How side chains shape a nanobody's grip on a HipA-like domain

The target is a HipA-like C-terminal domain-containing protein from Lachnospiraceae, and the binder is a nanobody. Structures and outcomes here are all computed by a prediction model, not measured, and real binding may differ.

Target sequence: MLPKIEIGPEYLVMESGTSDGTQIKYFKDNNWYKIDRYGGEGQVEELASDILTLTNLPDKDYVKYSQIKINDEFGCMSENFLQPNESFITLYRLYSNIQGGDLATVTARMDYDEAIDYVLEFMDKNAKVDLREYLANTFAMDALILNEDRHFNNLGLIYDGERFRPAPIFDNGKSLFVGNKRYSQEKAMTENKKKAFAKAFSGSFDLNDSYLRKYRSFEFDYDRIESFLKEKISGEDTVYDRLYSLIGVIKL
Starting nanobody: EVQLVESGGGTVQPGGSLRLSCEVSGTSGRINIMGWDRQAPGKQRELVATIFQKVLPNYADSVKGRFAISRDKDKNTVYLEMNNLKPEDTAVYYCDVEVFASALGASIRSWGQGTQVTVSS

Predicted complex (target, then binder):
Amino acid sequence: MLPKIEIGPEYLVMESGTSDGTQIKYFKDNNWYKIDRYGGEGQVEELASDILTLTNLPDKDYVKYSQIKINDEFGCMSENFLQPNESFITLYRLYSNIQGGDLATVTARMDYDEAIDYVLEFMDKNAKVDLREYLANTFAMDALILNEDRHFNNLGLIYDGERFRPAPIFDNGKSLFVGNKRYSQEKAMTENKKKAFAKAFSGSFDLNDSYLRKYRSFEFDYDRIESFLKEKISGEDTVYDRLYSLIGVIKL
Amino acid sequence: EVQLVESGGGTVQPGGSLRLSCEVSGTSGRINIMGWDRQAPGKQRELVATIFQKVLPNYADSVKGRFAISRDKDKNTVYLEMNNLKPEDTAVYYCDVEVFASALGASIRSWGQGTQVTVSS
């Protein structure tokens, strides 16, 4: 039985220039609440962060999500990861502020490895922050869960008044075929895997992951992950069932 | 709702100076980026200056070395010091802000009503 909360409209976070695909969000008592858009986003957020708890990645380097019902809608909750004196900015926004222009458009014209290096060099020069480990860890997670919505607005930095540092890994909800109209539970996972594409740099999760692989600071323990998932699978095509099947493919 | 109150515009001679200010209120989120745009008659709005928190000021090439953006330490107020003003600086100057509540929150962009700057002899 999922936890439930009733949240009034005064806690709604309003977005100017809202684009399609954004989730409804509330901020209350230092917690974020996101309502599912396609269904399953909250489950994926919880699952993705639960998988990271099975690794040696420090807790501070990812956001922990919990599935919850918000005003009778499915979603998830997470604690605000900013301290009172800290500010958050996405790579997309920081690039626009410093360079003027659209980071997604600029990098889309480059080969994927050039695009990755461009971003790394830009942030090193202009924010004095080394993103190699941050991107390596993020790409590793994205490749595991087939995250189709990793873009420059869910990659970010924290500013503490003196220095920039990478944000924790966050916003993993459009993974494991959530919102993917080409997915079919009637087809083998080997076939379905071919229908998921990375959004930034290359369309290949494996190419993105391999390029920075040596900078990754943790490893997945697939046996431990499978044991965890066995407690959760139901045979009803949940995100747990999808990941369990996907791990089987990866281990081949 | 975010509200912006601009002040400090006016008419000056070429070579003169003005200081614009913009006070921002009505936000529950931390203001991360503040800045100034301008629009001259018959021209497109253009970026003049931005600042992230109190660091990383950025300027349009046409104003570098003449304009300085800064932010008050304890207030949500942004300033634009405009020195060595030229007739081509004549425009309506708009304050803009971008508010982030956190990584999971939306950014909210808001602009003020503008303040007129006229540089003429």

Residues are numbered sequentially along each chain. In the starting design, all three CDR loops touch the target. In CDR1, the binder's R30 and N32 sit near the target's E86, S87 and F88. In CDR2, F52 lies among I89, Y159 and F164, with L56 close by. CDR3 runs past W32 and F81, and its E98 pairs with R93. Each design below changes the current lead, which is replaced only when a design is predicted to be better.

E98 in CDR3 forms a salt bridge with the target's R93, and A101 packs against W32. How does E98Q + A101M alter the interaction between binder and target?

Prediction: it is diminished, and the starting design stays the lead. The model settles on no trustworthy pose, so there are no new contacts to read. Q is neutral, so losing the charge pairing with R93 probably hurts, but the two mutations can't be separated.

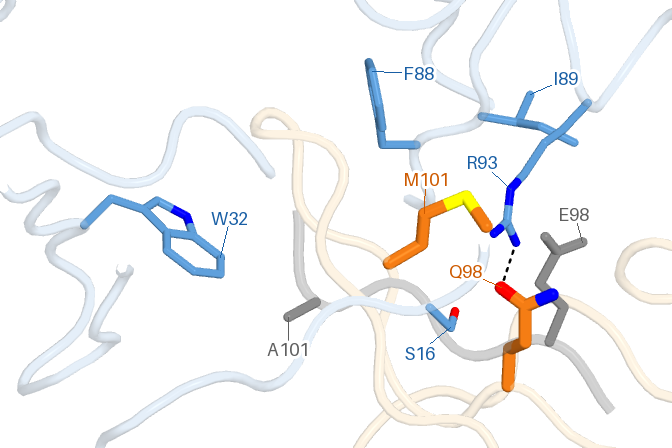
Close-up of E98Q + A101M, with the old side chains gray, the new ones orange and target residues, including W32 and R93, blue. Here and below, any dashes link polar atoms that lie close in one sampled model; some don't hold up in repeat predictions, and the text doesn't count them.

F52 in CDR2 packs on the target's I89, Y159 and F164. If F52Y were adopted, would it be worth keeping for binding?

Prediction: no, binding declines sharply and the lead is unchanged. The variant has no reliable placement. A likely reason is that Y brings a polar hydroxyl into a largely hydrophobic site.

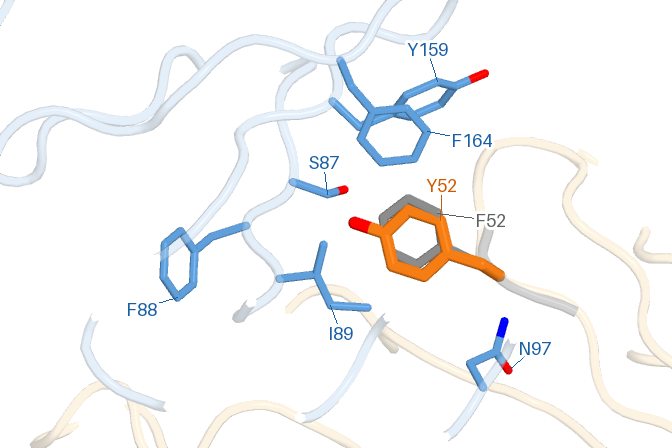
Close-up of F52Y, laid onto the earlier design's pose, with target residues I89, Y159 and F164.

R30 in CDR1 packs on E86 and S87, while A106 in CDR3 touches E15. Is binding impaired by R30P + A106D?

Prediction: no, it is about the same, and the lead stays. P30 makes only slight contact with L82 and E86, and N58 loses I98. D106, however, packs on M14 and forms a salt bridge with K25. That new charge pair may offset the losses.

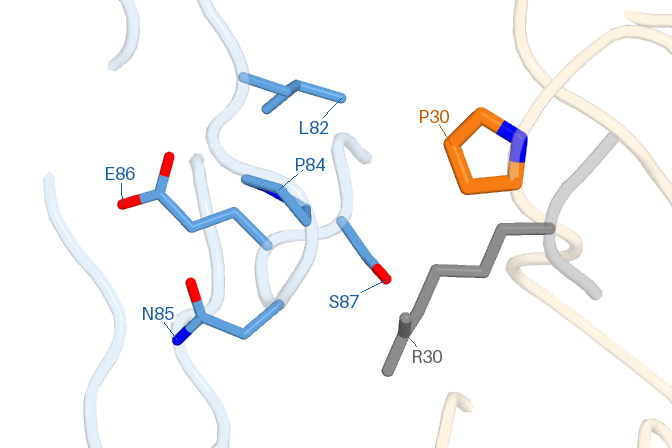
Close-up of R30P beside target residues L82, E86 and S87.

S102 in CDR3 packs on the target's W32 and hydrogen-bonds to it. What does S102P do to the interaction?

Prediction: it weakens it, so the lead holds. No dependable pose emerges. P cannot offer the side-chain hydroxyl of S, and its rigid ring may also disturb the loop.

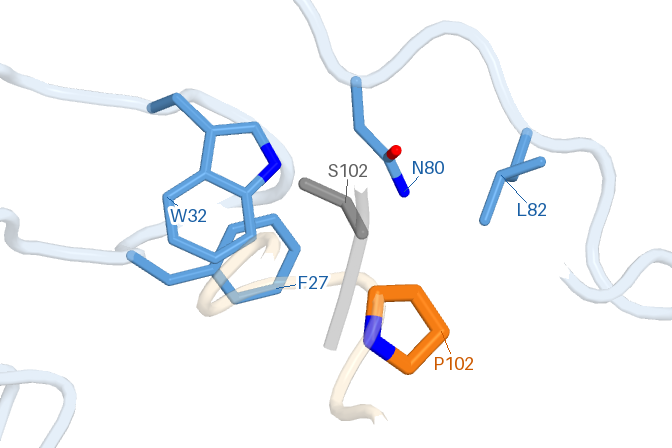
Close-up of S102P, laid onto the earlier design's pose, with target residues W32 and L82.

R30 is still in the lead, against E86 and S87. Would R30Y, on its own, be worth keeping?

Prediction: not especially; binding barely changes, and the lead keeps R30. Y30 packs on L82 instead. One hydrophobic contact seems to replace the polar ones at roughly even value.

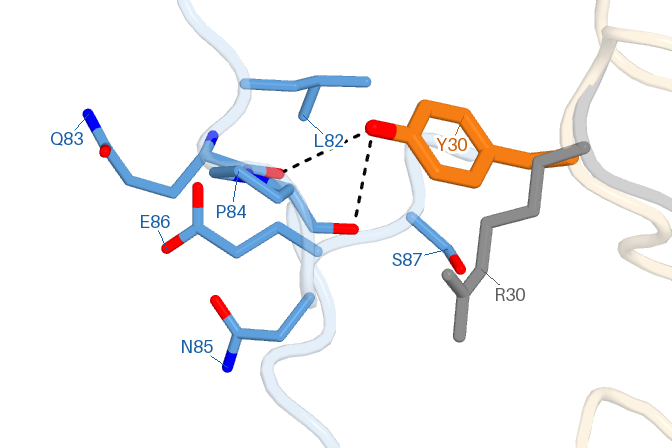
Close-up of R30Y with target residues L82, E86 and S87.

Q53 in CDR2 hydrogen-bonds to S87 and packs on S87 and Y159. Is binding impaired by Q53D?

Prediction: not at all; it improves, and Q53D joins the lead. D53 keeps every one of those contacts. Nearby, F52 gains S87 and F88, while N58 loses I98. The shorter, charged side chain may simply suit this polar spot better.

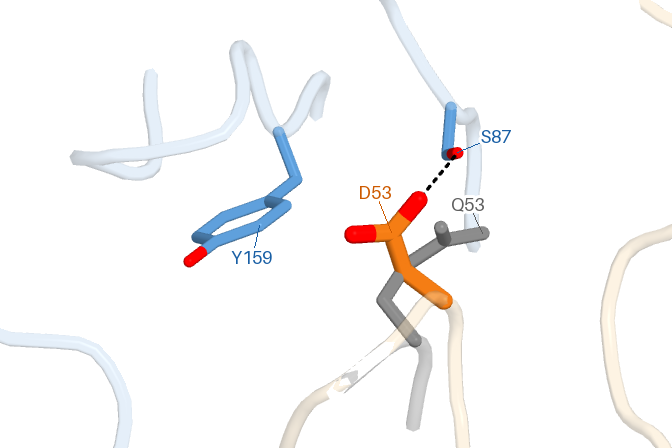
Close-up of Q53D with target residues S87 and Y159.

V55 in CDR2 packs on Y159. How does V55W change the interaction?

Prediction: it is greatly diminished, and the lead stands. The model cannot place the variant with confidence. W is much larger than V, so crowding is the likely problem.

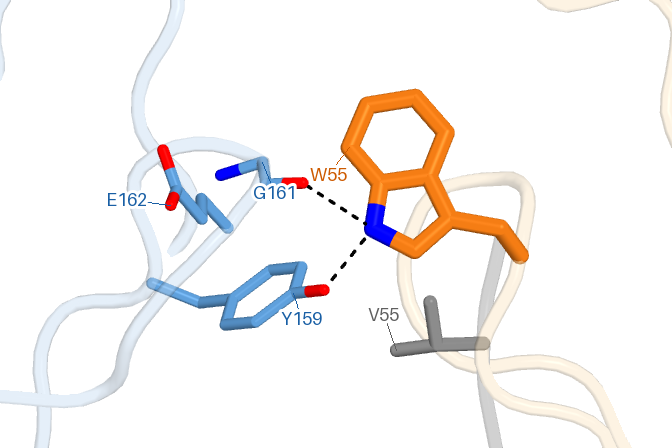
Close-up of V55W with target residues Y159, G161 and E162.

In CDR1, neither G29 nor I31 has a steady contact with the target. Would G29L + I31V be worth keeping?

Prediction: yes, binding improves, and both mutations enter the lead. L29 now packs on V13 and F27, and R30 gains N85. V31 still touches nothing steadily. The new hydrophobic contact at L29 is the plausible source of the gain, though the pair was only modelled together.

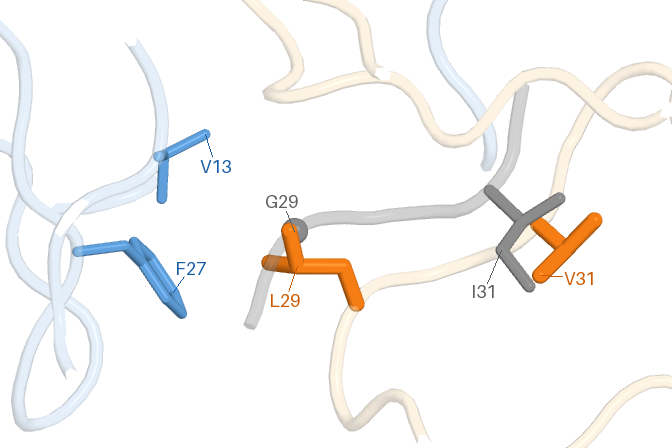
Close-up of G29L + I31V with target residues V13 and F27.

By now F52 packs on S87, F88, I89, Y159 and F164, and A101 still packs on W32. Is binding impaired by F52I + A101N?

Prediction: yes, severely, and the lead is kept. Again there is no pose to trust. I lacks the aromatic ring that F52 sets among these residues, which may matter most, but A101N could contribute too.

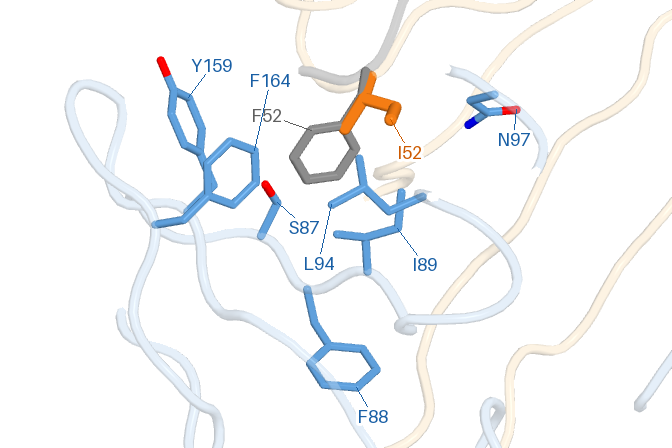
Close-up of F52I with target residues F88, I89, Y159 and F164.

V55 packs on Y159, and S102, in the current lead, packs on F88. How does V55I + S102A affect the interaction?

Prediction: it is enhanced, and both mutations are carried forward. I55 keeps Y159 and adds F164; A102 keeps F88 and adds F81. N32 also gains F88, and A103's backbone hydrogen-bonds to Y65, while R30 loses contacts at P84 and N85. Slightly more hydrophobic surface probably helps, but the two shares are unknown.

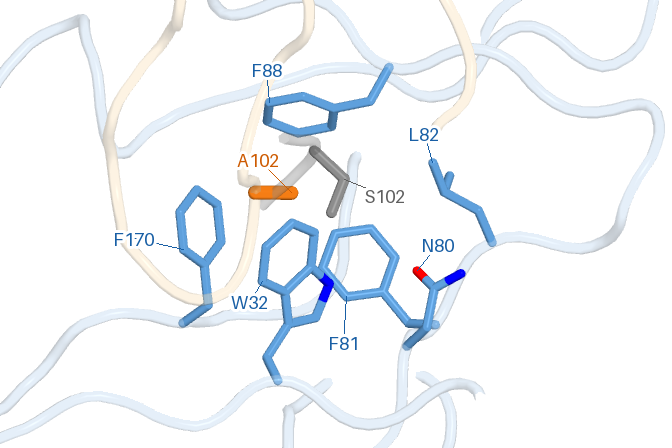
Close-up of S102A with target residues W32, F81 and F88.

R109 in CDR3 sits close to R93, a like charge, while its backbone hydrogen-bonds to S16. Would R109V be worth keeping?

Prediction: no, binding declines, and R109 stays in the lead. V109 has no steady contact, and F100 loses R93. R30 regains P84 and N85, evidently not enough to compensate. Removing the like charge might have been expected to help, so the contacts explain this only in part.

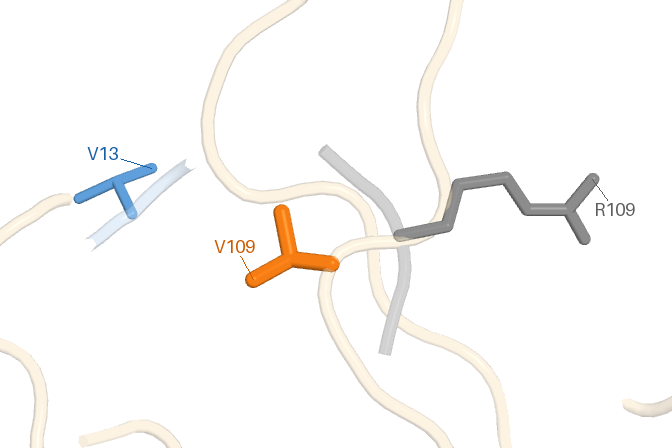
Close-up of R109V, with the old binder laid onto the new pose, near target residue V13.

L56 in CDR2 packs on I98, and I108 in CDR3 packs on V13 and M14. Is binding impaired by L56W + I108L?

Prediction: yes, it is weaker, and the lead is unchanged. Yet W56 touches more of the target: L94, I98, A127 and F164. L108 keeps its old partners, and N32 loses F88. The contacts do not clearly explain the decline.

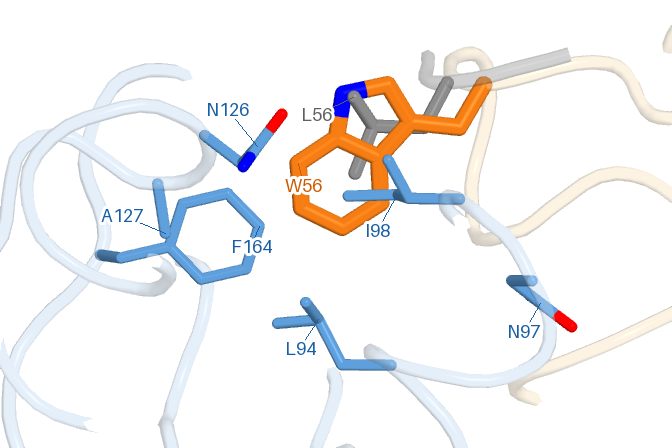
Close-up of L56W with target residues L94, I98, A127 and F164.

A101 in CDR3 packs on W32. What does A101L, alone, do to the interaction?

Prediction: it strengthens it, and L101 joins the lead. L101 keeps W32 and reaches V13 and M14, which A106 also now touches at M14. N32 loses its packing on F88. The larger hydrophobic side chain probably fills this greasy patch better.

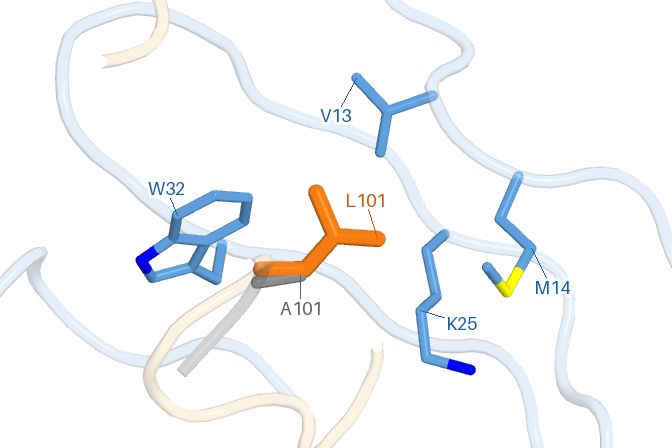
Close-up of A101L with target residues V13, M14 and W32.

N32 in CDR1 hydrogen-bonds to the backbone of F88. Would N32D be worth keeping?

Prediction: yes, binding improves, and N32D enters the lead. D32 keeps the hydrogen bond and packs on F88, while D53 packs on S87 again. A charged side chain can make a stronger hydrogen bond, which may be the reason.

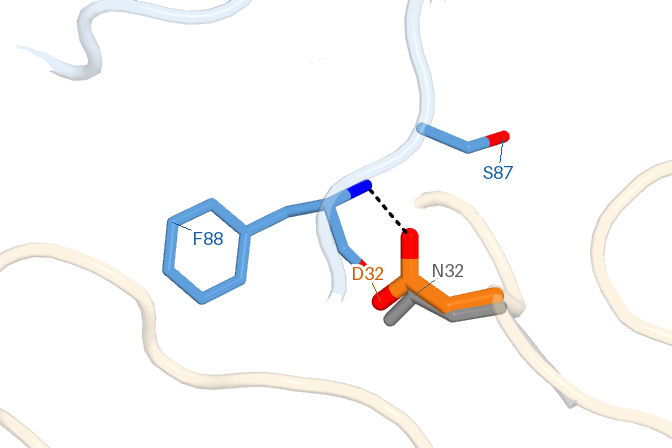
Close-up of N32D with target residues S87 and F88.

The overall best is this last lead, carrying G29L, I31V, N32D, Q53D, V55I, A101L and S102A. It is predicted to bind far better than the starting design, with a confidently modelled interface.

Final nanobody: EVQLVESGGGTVQPGGSLRLSCEVSGTSLRVDIMGWDRQAPGKQRELVATIFDKILPNYADSVKGRFAISRDKDKNTVYLEMNNLKPEDTAVYYCDVEVFLAALGASIRSWGQGTQVTVSS

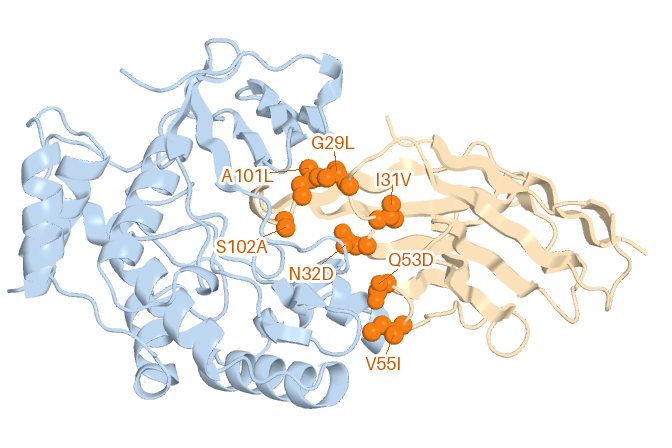
The whole final complex, with the target pale blue, the binder pale orange, and side chains that differ from the start shown as orange spheres.

What does this target want from a binder? The predictions favor F at 52, set among F88, I89, Y159 and F164; neither Y nor a combination containing I holds up there. Beside it, position 55 favors a mid-sized aliphatic: I does well alongside S102A, while W looks too big. L56 is best left alone, though W was only tried together with I108L.

Near S87 and F88, short acidic side chains do well: D at 53 and D at 32, both able to hydrogen-bond. R30 is more forgiving, since Y changes little.

Around V13 and W32, the predictions favor hydrophobic side chains: L at 101, and probably L at 29. At 102, small A is acceptable and P is best avoided. Keep E98 opposite R93, since its salt bridge remains in the final design, though the evidence against Q is shared with A101M. Keep R109 too, despite its like-charged neighbor. Above all, more contact is not always better: W56 touches more of the target, yet its design is predicted to be weaker.